# Nanobody substitutions against a Vibrio vulnificus EAL domain-containing protein

Target, an EAL domain-containing protein from Vibrio vulnificus: MKFYIDNYEVSFVFQPIIKNGLKISSEALIRINGVDDIEKFVRSRDCKELDSFVINSLYLLIDKYSEEYVSINVSSCSLECCDFINECIELFHDRKIILEMTEYCKISNVEVLNNNIKNLNNNGIHVFLDDFGKEFNVSSLIYQVNFNGVKIDKEFIDKIDVDFNRYKYLVCLNVNYLNLAIKI

Starting nanobody, numbered sequentially: QVQLQESGGGLVQAGGSLRLSCAASGNITRLNIMGWYRQAPGKEREFVASIFNTVVADYADSVKGRFTISRDNAKNTVYLQMNSLKPEDTAVYYCAVRPVRRRGEPESYIYWGQGTQVTVSS

Co-folded model of the target and the binder:
């Protein structure tokens, strides 16, 4: 099945997320035909419209009866939007889904975000923070928002053996939040 | 039972435009695909365009860039804006509605409209 945004042909590839040698989910990654810099493309678009397109496209694409988790990247501004939350629940209440929050948008109301995450959790949908520790600009959101998990950036983990300050920082965080694989 | 009410067909000169509408009523699922097919005399019915919700649209190669499908979920109505019409677009256009088929689900029934004639003169 082919998907289109404007005149761009869109597809998805699925990449395993591994924890302790075990696959915990397949991460759906958007691909745009003729576009090499996906992050730039994503950042150039209205995030709510793009995220709605992504979840509706993946609803059509993924197997209804599979017990495998599928991870979907969504913006923080979409997670603050109650209409988007209701759409996620309508599409995925009967499917194992993890929403991975990206910080492309500024969070305006942490209380709304937490209430929306609780609503998603009540319908079997988990929410993870994506790319924790990327570029060592660590978000305080891990303490403010009730994420179900955190994806730690591979570069952050790869440098922990050679940088004692990174080790100390990770230990000071409450690692009970961490049920996540290093992104492969 | 689902009922489909089509409108907007007619006669138009080549290069002109028409907008088709189709309102669905009756007992359909909330998650459905609405679309348009067409049948020219002596030919098989062919796909034109479809839309899931308001955001996931698909088009036949022959109409891409000229036709635009859109949808109003509150009215259960699908629209087909047809621009730059050609004589080969002359056909009976049929509205279609079906429940979305997720991967792993069996086929579902397609509900068809009565059709509306579109005639493009040269």
């Amino acid at each position: 099945m082919k998907f289109y945004i404007d005149n761009y042909e869109v597809s998805f590839v699925f990449q395993p997320i591994i924890k302790n040698g075990l696959k915990i989910s397949s991460e759906a990654l958007i691909r745009i035909n003729g576009v090499d810099d996906i992050e730039k493309f994503v950042r150039s678009r209205d995030c709510k419209e793009l995220d709605s397109f992504v979840i509706n496209s993946l609803y059509l694409l993924i197997d209804k009866y599979s017990e495998e988790y599928v991870s979907i990247n969504v913006s923080s501004c979409s997670l603050e939007c109650c209409d988007f939350i209701n759409e996620c629940i309508e599409l995925f209440h009967d499917r194992k889904i993890i929403l991975e929050m990206t910080e492309y948008c500024k969070i305006s109301n942490v209380e709304v975000l937490n209430n929306n995450i609780k609503n998603l959790n009540n319908n079997g949908i988990h929410v993870f923070l994506d790319d924790f520790g990327k570029e060592f600009n660590v978000s305080s959101l891990i303490y403010q928002v009730n994420f179900n998990g955190v994806k730690i950036d591979k570069e952050f983990i790869d440098k922990i053996d050679v940088d004692f300050n990174r080790y100390k920082y990770l230990v000071c965080l409450n690692v009970n939040y961490l049920n996540l694989a290093i992104k492969i | 039972q689902v009922q489909l009410q089509e409108s907007g067909g007619g006669l138009v000169q080549a290069g002109g435009s028409l907008r088709l509408s189709c309102a669905a009523s009756g007992n359909i699922t909330r998650l459905n695909i609405m679309g348009w097919y067409r049948q020219a005399p002596g030919k098989e019915r062919e796909f034109v365009a479809s839309i899931f919700n308001t955001v996931v649209a698909d088009y036949a190669d022959s109409v891409k860039g000229r036709f635009t499908i859109s949808r109003d979920n509150a009215k259960n109505t699908v629209y087909l804006q047809m621009n730059s019409l050609k004589p080969e677009d002359t056909a009976v256009y049929y509205c279609a509605v079906r429940p979305v088929r997720r991967r792993g689900e069996p086929e579902s029934y397609i509900y068809w409209g009565q059709g509306t004639q579109v005639t493009v003169s040269s």

Every structure and every effect on binding described here is computed rather than measured.

## The loops facing target Lys64 and Glu90

Round 1. Binder Arg102, in CDR3, forms a salt bridge with target Asp94 and lies against target Tyr59 and Lys64, near the positive charges of Lys64 and Arg95. What does R102Q do?

Prediction: It is expected to help, and becomes the running best. Gln102 gives up the salt bridge but hydrogen-bonds to the target's Lys64 backbone. A neutral side chain probably relieves the repulsion.

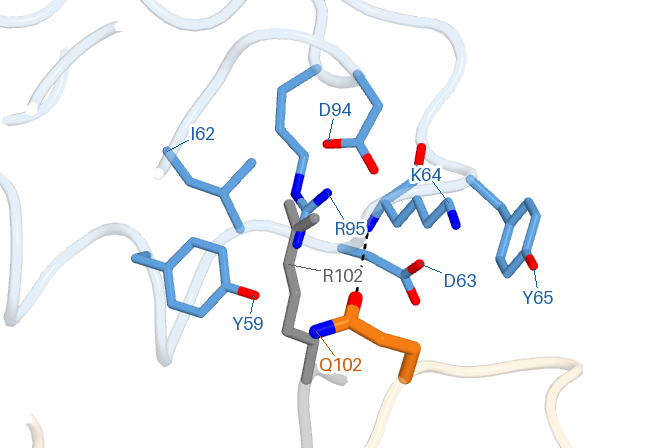
R102Q near target Tyr59, Lys64, Asp94 and Arg95, with the old side chain gray, the new one orange and target residues blue. Only one of the repeated predictions is pictured each time, with dashes for its possible hydrogen bonds; some don't hold up in repeat predictions, and the text doesn't count them.

Round 2. In CDR1, binder Leu31 rests against target Glu90. How does L31I compare?

Prediction: Binding is expected to be weaker. Ile31 adds contact with target Tyr59, but hydrogen bonds from binder Asn53 and Gln102 disappear. Branching nearer the backbone may shift the pose.

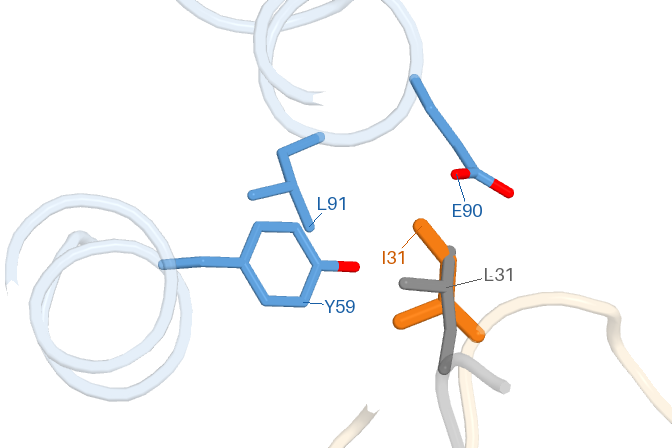
L31I beside target Tyr59, Glu90 and Leu91.

Round 3. What if L31I comes with V55S, replacing a CDR2 valine that touches target Asn56?

Prediction: This pair is also computed to be unfavorable. Ile31 reaches target Tyr59 and Leu91, and Ser55 hydrogen-bonds to target Asn56, while binder Phe52, Asn53 and Val56 lose contacts. Since L31I is expected to hurt alone, serine's share is unclear.

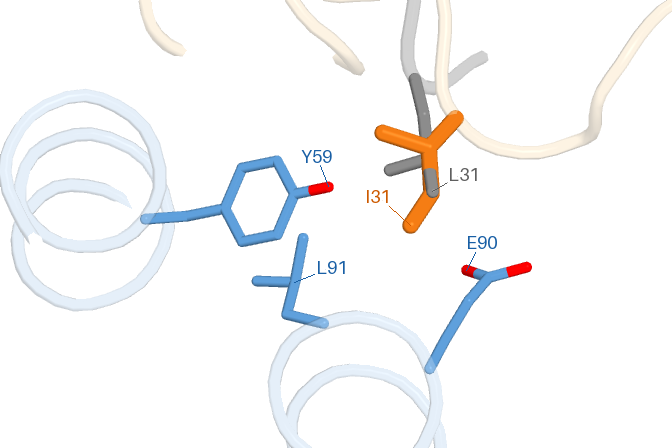
L31I with target Tyr59, Glu90 and Leu91.

Round 4. Binder Leu31 still sits by target Glu90, and Asp58 in CDR2 touches target Met1 and hydrogen-bonds to the Lys2 backbone. What about L31R with D58T?

Prediction: The pair is predicted to improve binding, and both are carried forward. Arg31 forms a salt bridge with Glu90. Thr58 only grazes the target, but its binder neighbors engage target Tyr4, Ala57 through the backbone and Tyr59 by packing. Either the charge pair or the strand contact could be responsible.

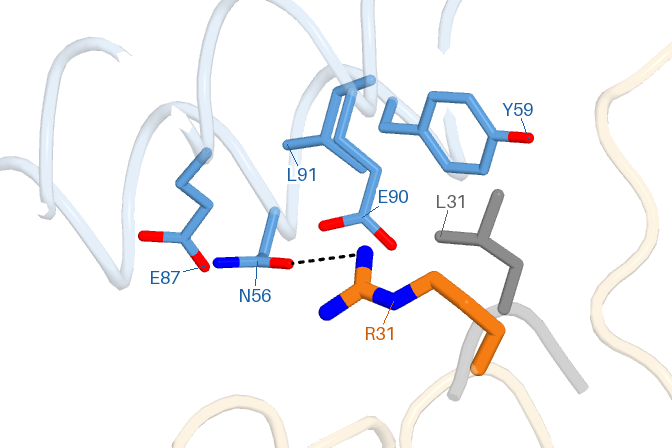
L31R among target Tyr59, Glu87, Glu90 and Leu91.

## CDR2 and the charged contacts around it

Round 5. In CDR2, binder Phe52 covers target Asn56, Tyr59 and Leu60, while binder Val56 nestles among target Phe3, Phe53, Asn56 and Ser57. What follows from F52S with V56R?

Prediction: Predicted binding is much weaker, and the model cannot place the binder reliably. Removing a ring and pushing a long, charged side chain into a partly aromatic site could each be costly.

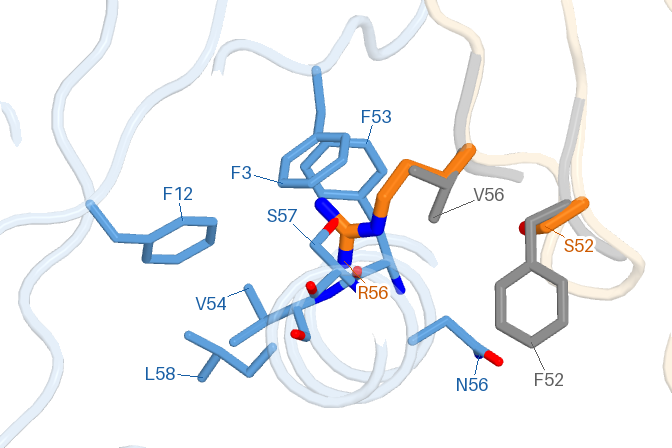
V56R and F52S, laid onto the earlier design's pose, near target Phe3, Phe53, Asn56 and Ser57.

Round 6. Binder Arg31 pairs with target Glu90, and Glu105 in CDR3 with target Lys64. How does R31N with E105L fare?

Prediction: It is expected to be a far weaker binder. Asn31 hydrogen-bonds to target Tyr59 and Leu105 touches target Tyr65. These contacts apparently cannot replace two salt bridges, though the separate costs are unknown.

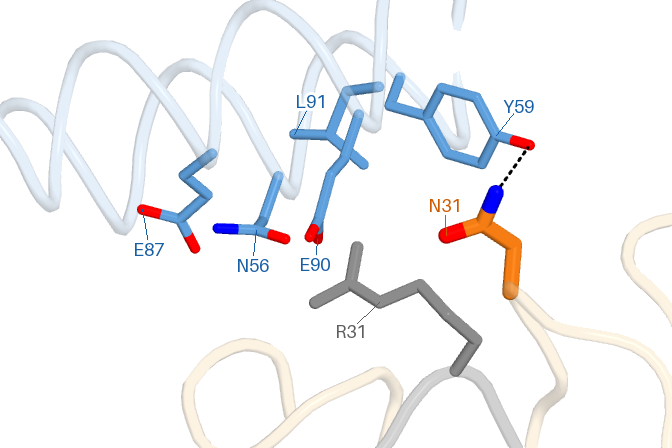
R31N near target Tyr59, Glu87 and Glu90.

Round 7. The binder's Tyr59, in CDR2, leans on target Tyr4. What is the effect of Y59N?

Prediction: It is predicted to impair binding severely. Asn59 makes no lasting contact, and binder Ala57 loses its backbone hydrogen bond to Tyr4, although Arg31 gains a salt bridge with target Asp94. The ring probably helps hold CDR2 against the target's strand.

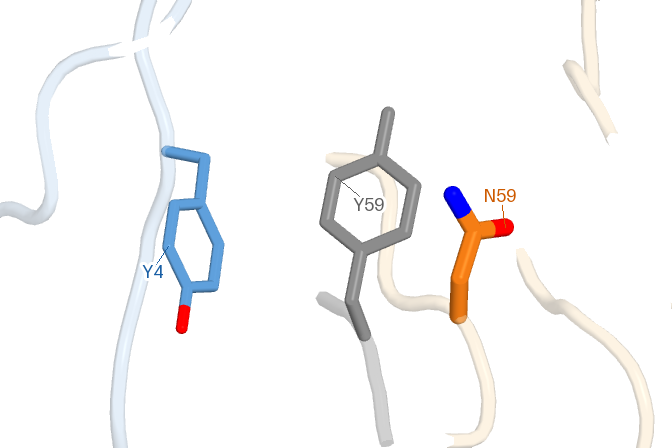
Y59N opposite target Tyr4.

## CDR3 along target Tyr59 to Lys64

Round 8. Binder Arg103 shares a backbone hydrogen bond with target Lys64. What happens with R103F?

Prediction: The substitution is expected to hurt. Phe103 keeps that bond, adds another to the target's Leu60 backbone and touches target Asp63. These contacts do not explain the decline.

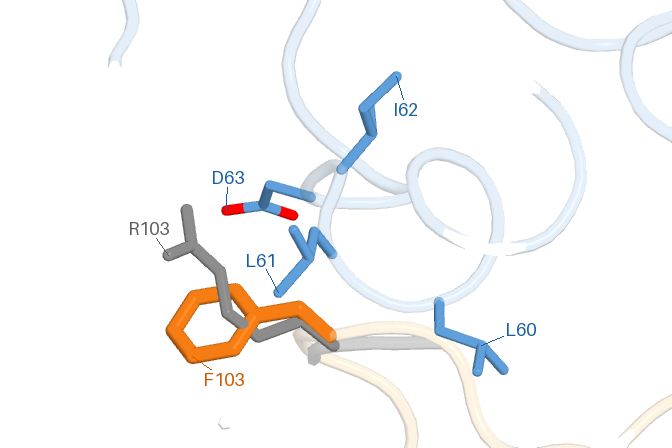
R103F beside target Leu60, Leu61 and Asp63.

Round 9. What about R31H with R103I, replacing the binder arginines that meet target Glu90 and the Lys64 backbone?

Prediction: Predicted binding is essentially unchanged, and the running best stays. His31 hydrogen-bonds to Glu90, while Ile103 keeps the backbone bond and touches target Leu61 and Asp63. Both arginines may be replaceable, unless opposite effects cancel.

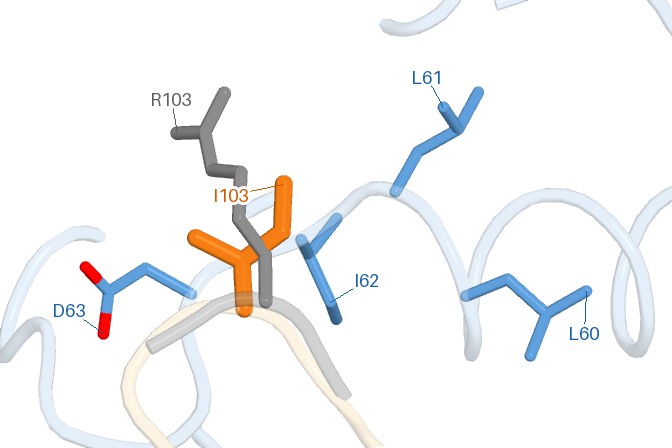
R103I beside target Leu60, Leu61 and Asp63.

Round 10. Binder Val100 sits against target Tyr59. What does the extra carbon of V100L do?

Prediction: It is computed to be highly unfavorable, and no dependable pose emerges. Both residues are hydrophobic, so the difficulty is probably size or shape.

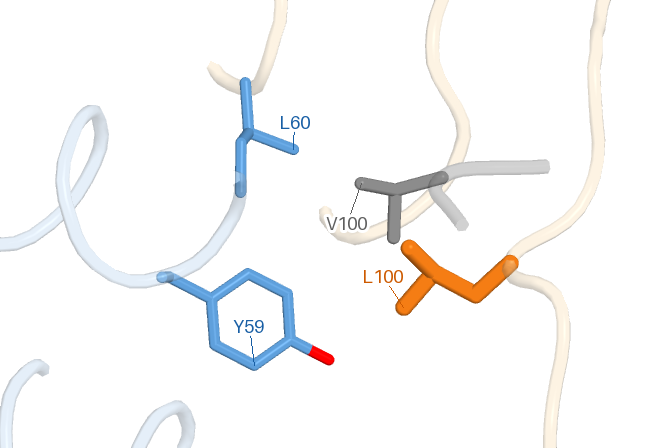
V100L facing target Tyr59 and Leu60.

## The target's helices and Tyr4 strand

Round 11. Binder Phe52 lies over target Asn56, Tyr59 and Leu60, and binder Val55 touches target Phe53 and Asn56. How does F52N with V55L compare?

Prediction: It is expected to be a much weaker binder, with its placement uncertain. As in round 5, a small polar residue replaces the ring, suggesting that this surface needs hydrophobic cover. Leu55 may also contribute.

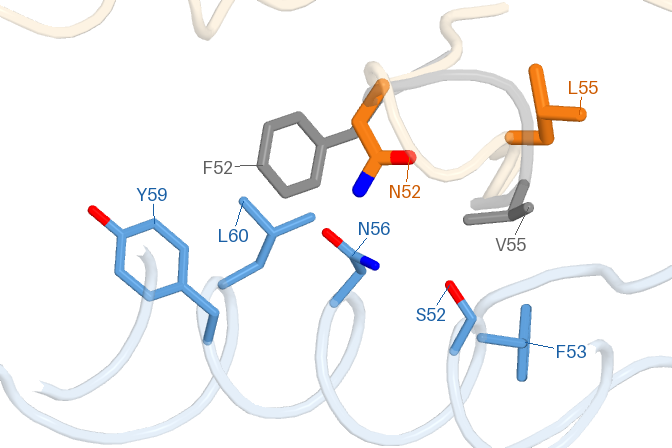
F52N and V55L, laid onto the earlier design's pose, near target Phe53, Asn56, Tyr59 and Leu60.

Round 12. Binder Ala57 bonds backbone to backbone with target Tyr4, and Arg101 in CDR3 just brushes target Leu60. What comes of A57M with R101Q?

Prediction: Predicted binding is weaker. Met57 keeps the bond, Gln101 has no steady partner, and binder Val55 slips off target Phe53. Such small changes leave the cause uncertain.

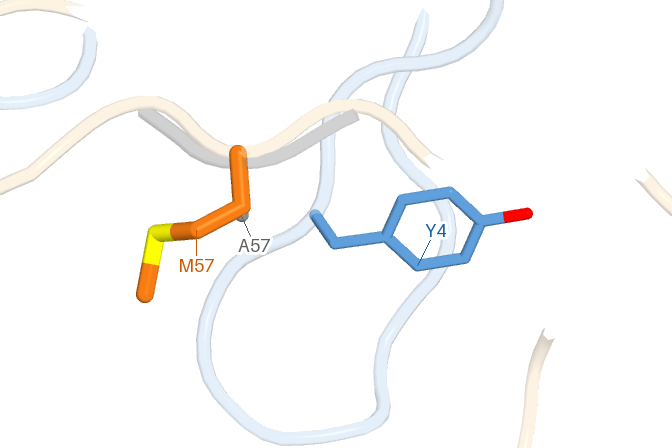
A57M next to target Tyr4.

Round 13. Binder Val55 meets target Phe53 and Asn56, while Thr58 skims target Lys2 to Tyr4. What about V55L with T58Y?

Prediction: The pair is expected to hurt considerably. Leu55 touches target Ser52 and Phe53, and Tyr58 reaches target Met1 and Phe3. Binder Gln102 and Arg103 lose their hydrogen bonds to the target backbone, so added bulk in CDR2 may displace CDR3.

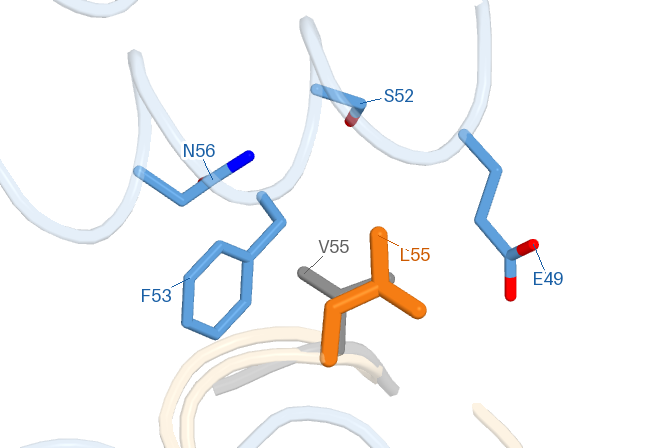
V55L among target Glu49, Ser52, Phe53 and Asn56.

Round 14. Binder Arg31 has its salt bridge with target Glu90, and Val55 its contacts with target Phe53 and Asn56. How does R31K with V55I fare?

Prediction: It is expected to be a stronger binder, and becomes the running best. Lys31 hydrogen-bonds to the Glu90 backbone, and Ile55 spans target Glu49 and Phe53. Isoleucine may extend valine's reach while keeping its branching, but neither substitution can be credited alone.

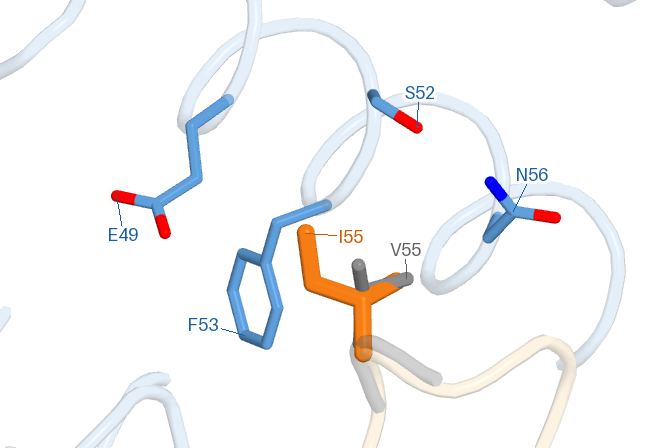
V55I among target Glu49, Ser52, Phe53 and Asn56.

Round 15. Binder Val56 contacts target Phe3, Phe53, Asn56 and Ser57. What does V56A do?

Prediction: Binding is expected to be far weaker. Ala56 keeps three partners but loses Phe53, and binder Gln102 leaves target Tyr59. Valine's two methyl groups probably fill space that alanine leaves empty.

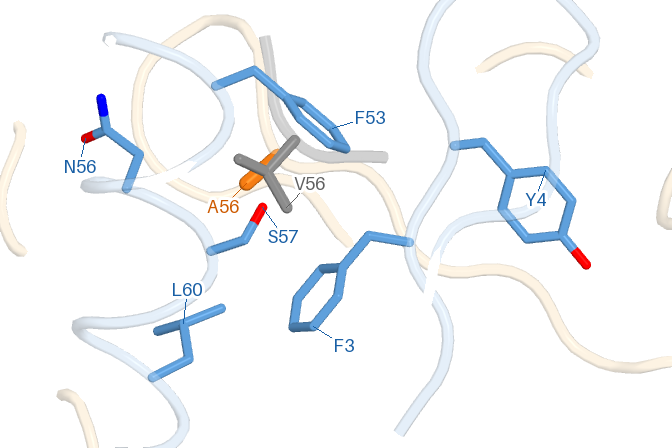
V56A surrounded by target Phe3, Phe53, Asn56 and Ser57.

Round 16. Binder Ile55 lies against target Glu49 and Phe53, and Glu105 pairs with target Lys64. What follows from I55L with E105T?

Prediction: The combination is predicted to impair binding greatly. Leu55 touches only target Ser52, and Thr105 has no stable contact. Poorer packing and the missing salt bridge are both plausible causes.

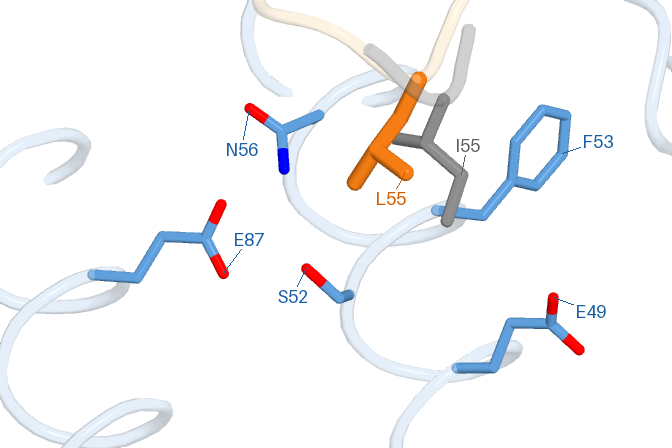
I55L near target Glu49, Ser52 and Phe53.

Round 17. In CDR1, binder Arg30 forms a salt bridge with target Glu90, and in CDR3 Val100 touches target Tyr59. What about R30H with V100M?

Prediction: The pair is computed to be very unfavorable. His30 holds no steady contact, while Met100 still meets Tyr59. The lost charge pair may matter, as may a longer side chain at 100, echoing round 10.

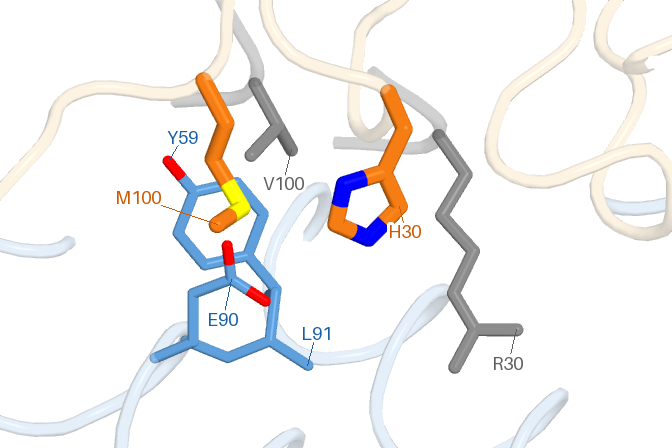
V100M and R30H near target Tyr59, Glu90 and Leu91, with the old binder laid onto the new pose.

## The whole interface

The best design overall comes from round 14 and carries L31K, V55I, D58T and R102Q. Its predicted binding is much stronger than that of the starting nanobody, and its interface is modelled with confidence.

Final sequence: QVQLQESGGGLVQAGGSLRLSCAASGNITRKNIMGWYRQAPGKEREFVASIFNTIVATYADSVKGRFTISRDNAKNTVYLQMNSLKPEDTAVYYCAVRPVRQRGEPESYIYWGQGTQVTVSS

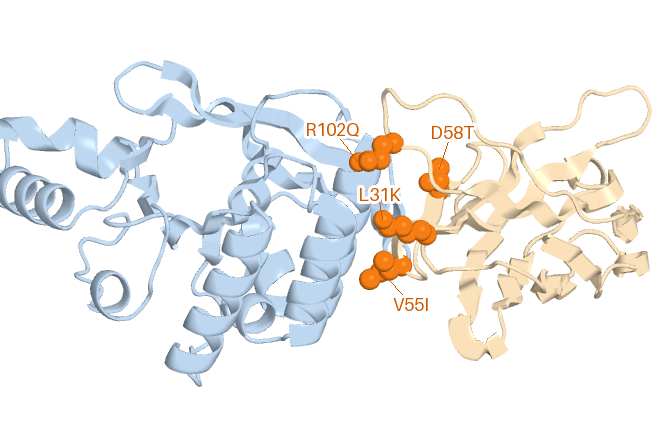
The final complex, with the target pale blue, the binder pale orange and side chains that differ from the start as orange spheres.

What does this target want? The predictions favor a closely fitted hydrophobic center: binder Phe52 over target Asn56, Tyr59 and Leu60, binder Val56 by target Phe3 and Phe53, and binder Val100 against target Tyr59. At binder position 55 they favor isoleucine or valine. Along the target's Tyr4 strand, they favor the binder's Tyr59 ring and the backbone bond from Ala57.

Around that center, they favor complementary polar groups: binder Arg30 and a long hydrogen-bond donor at 31 facing target Glu90, Glu105 facing target Lys64, and neutral Gln102 near target Lys64 and Arg95.

Among single substitutions, the predictions argue against Ile31, Ala56, Asn59, Leu100 and Phe103 in the binder. They also disfavor small polar residues at 52, leucine at 55 and removing the charge at 30 or 105, although those changes appear only in pairs. Extra contacts alone are a poor guide, since several variants gain them and are still expected to bind more weakly.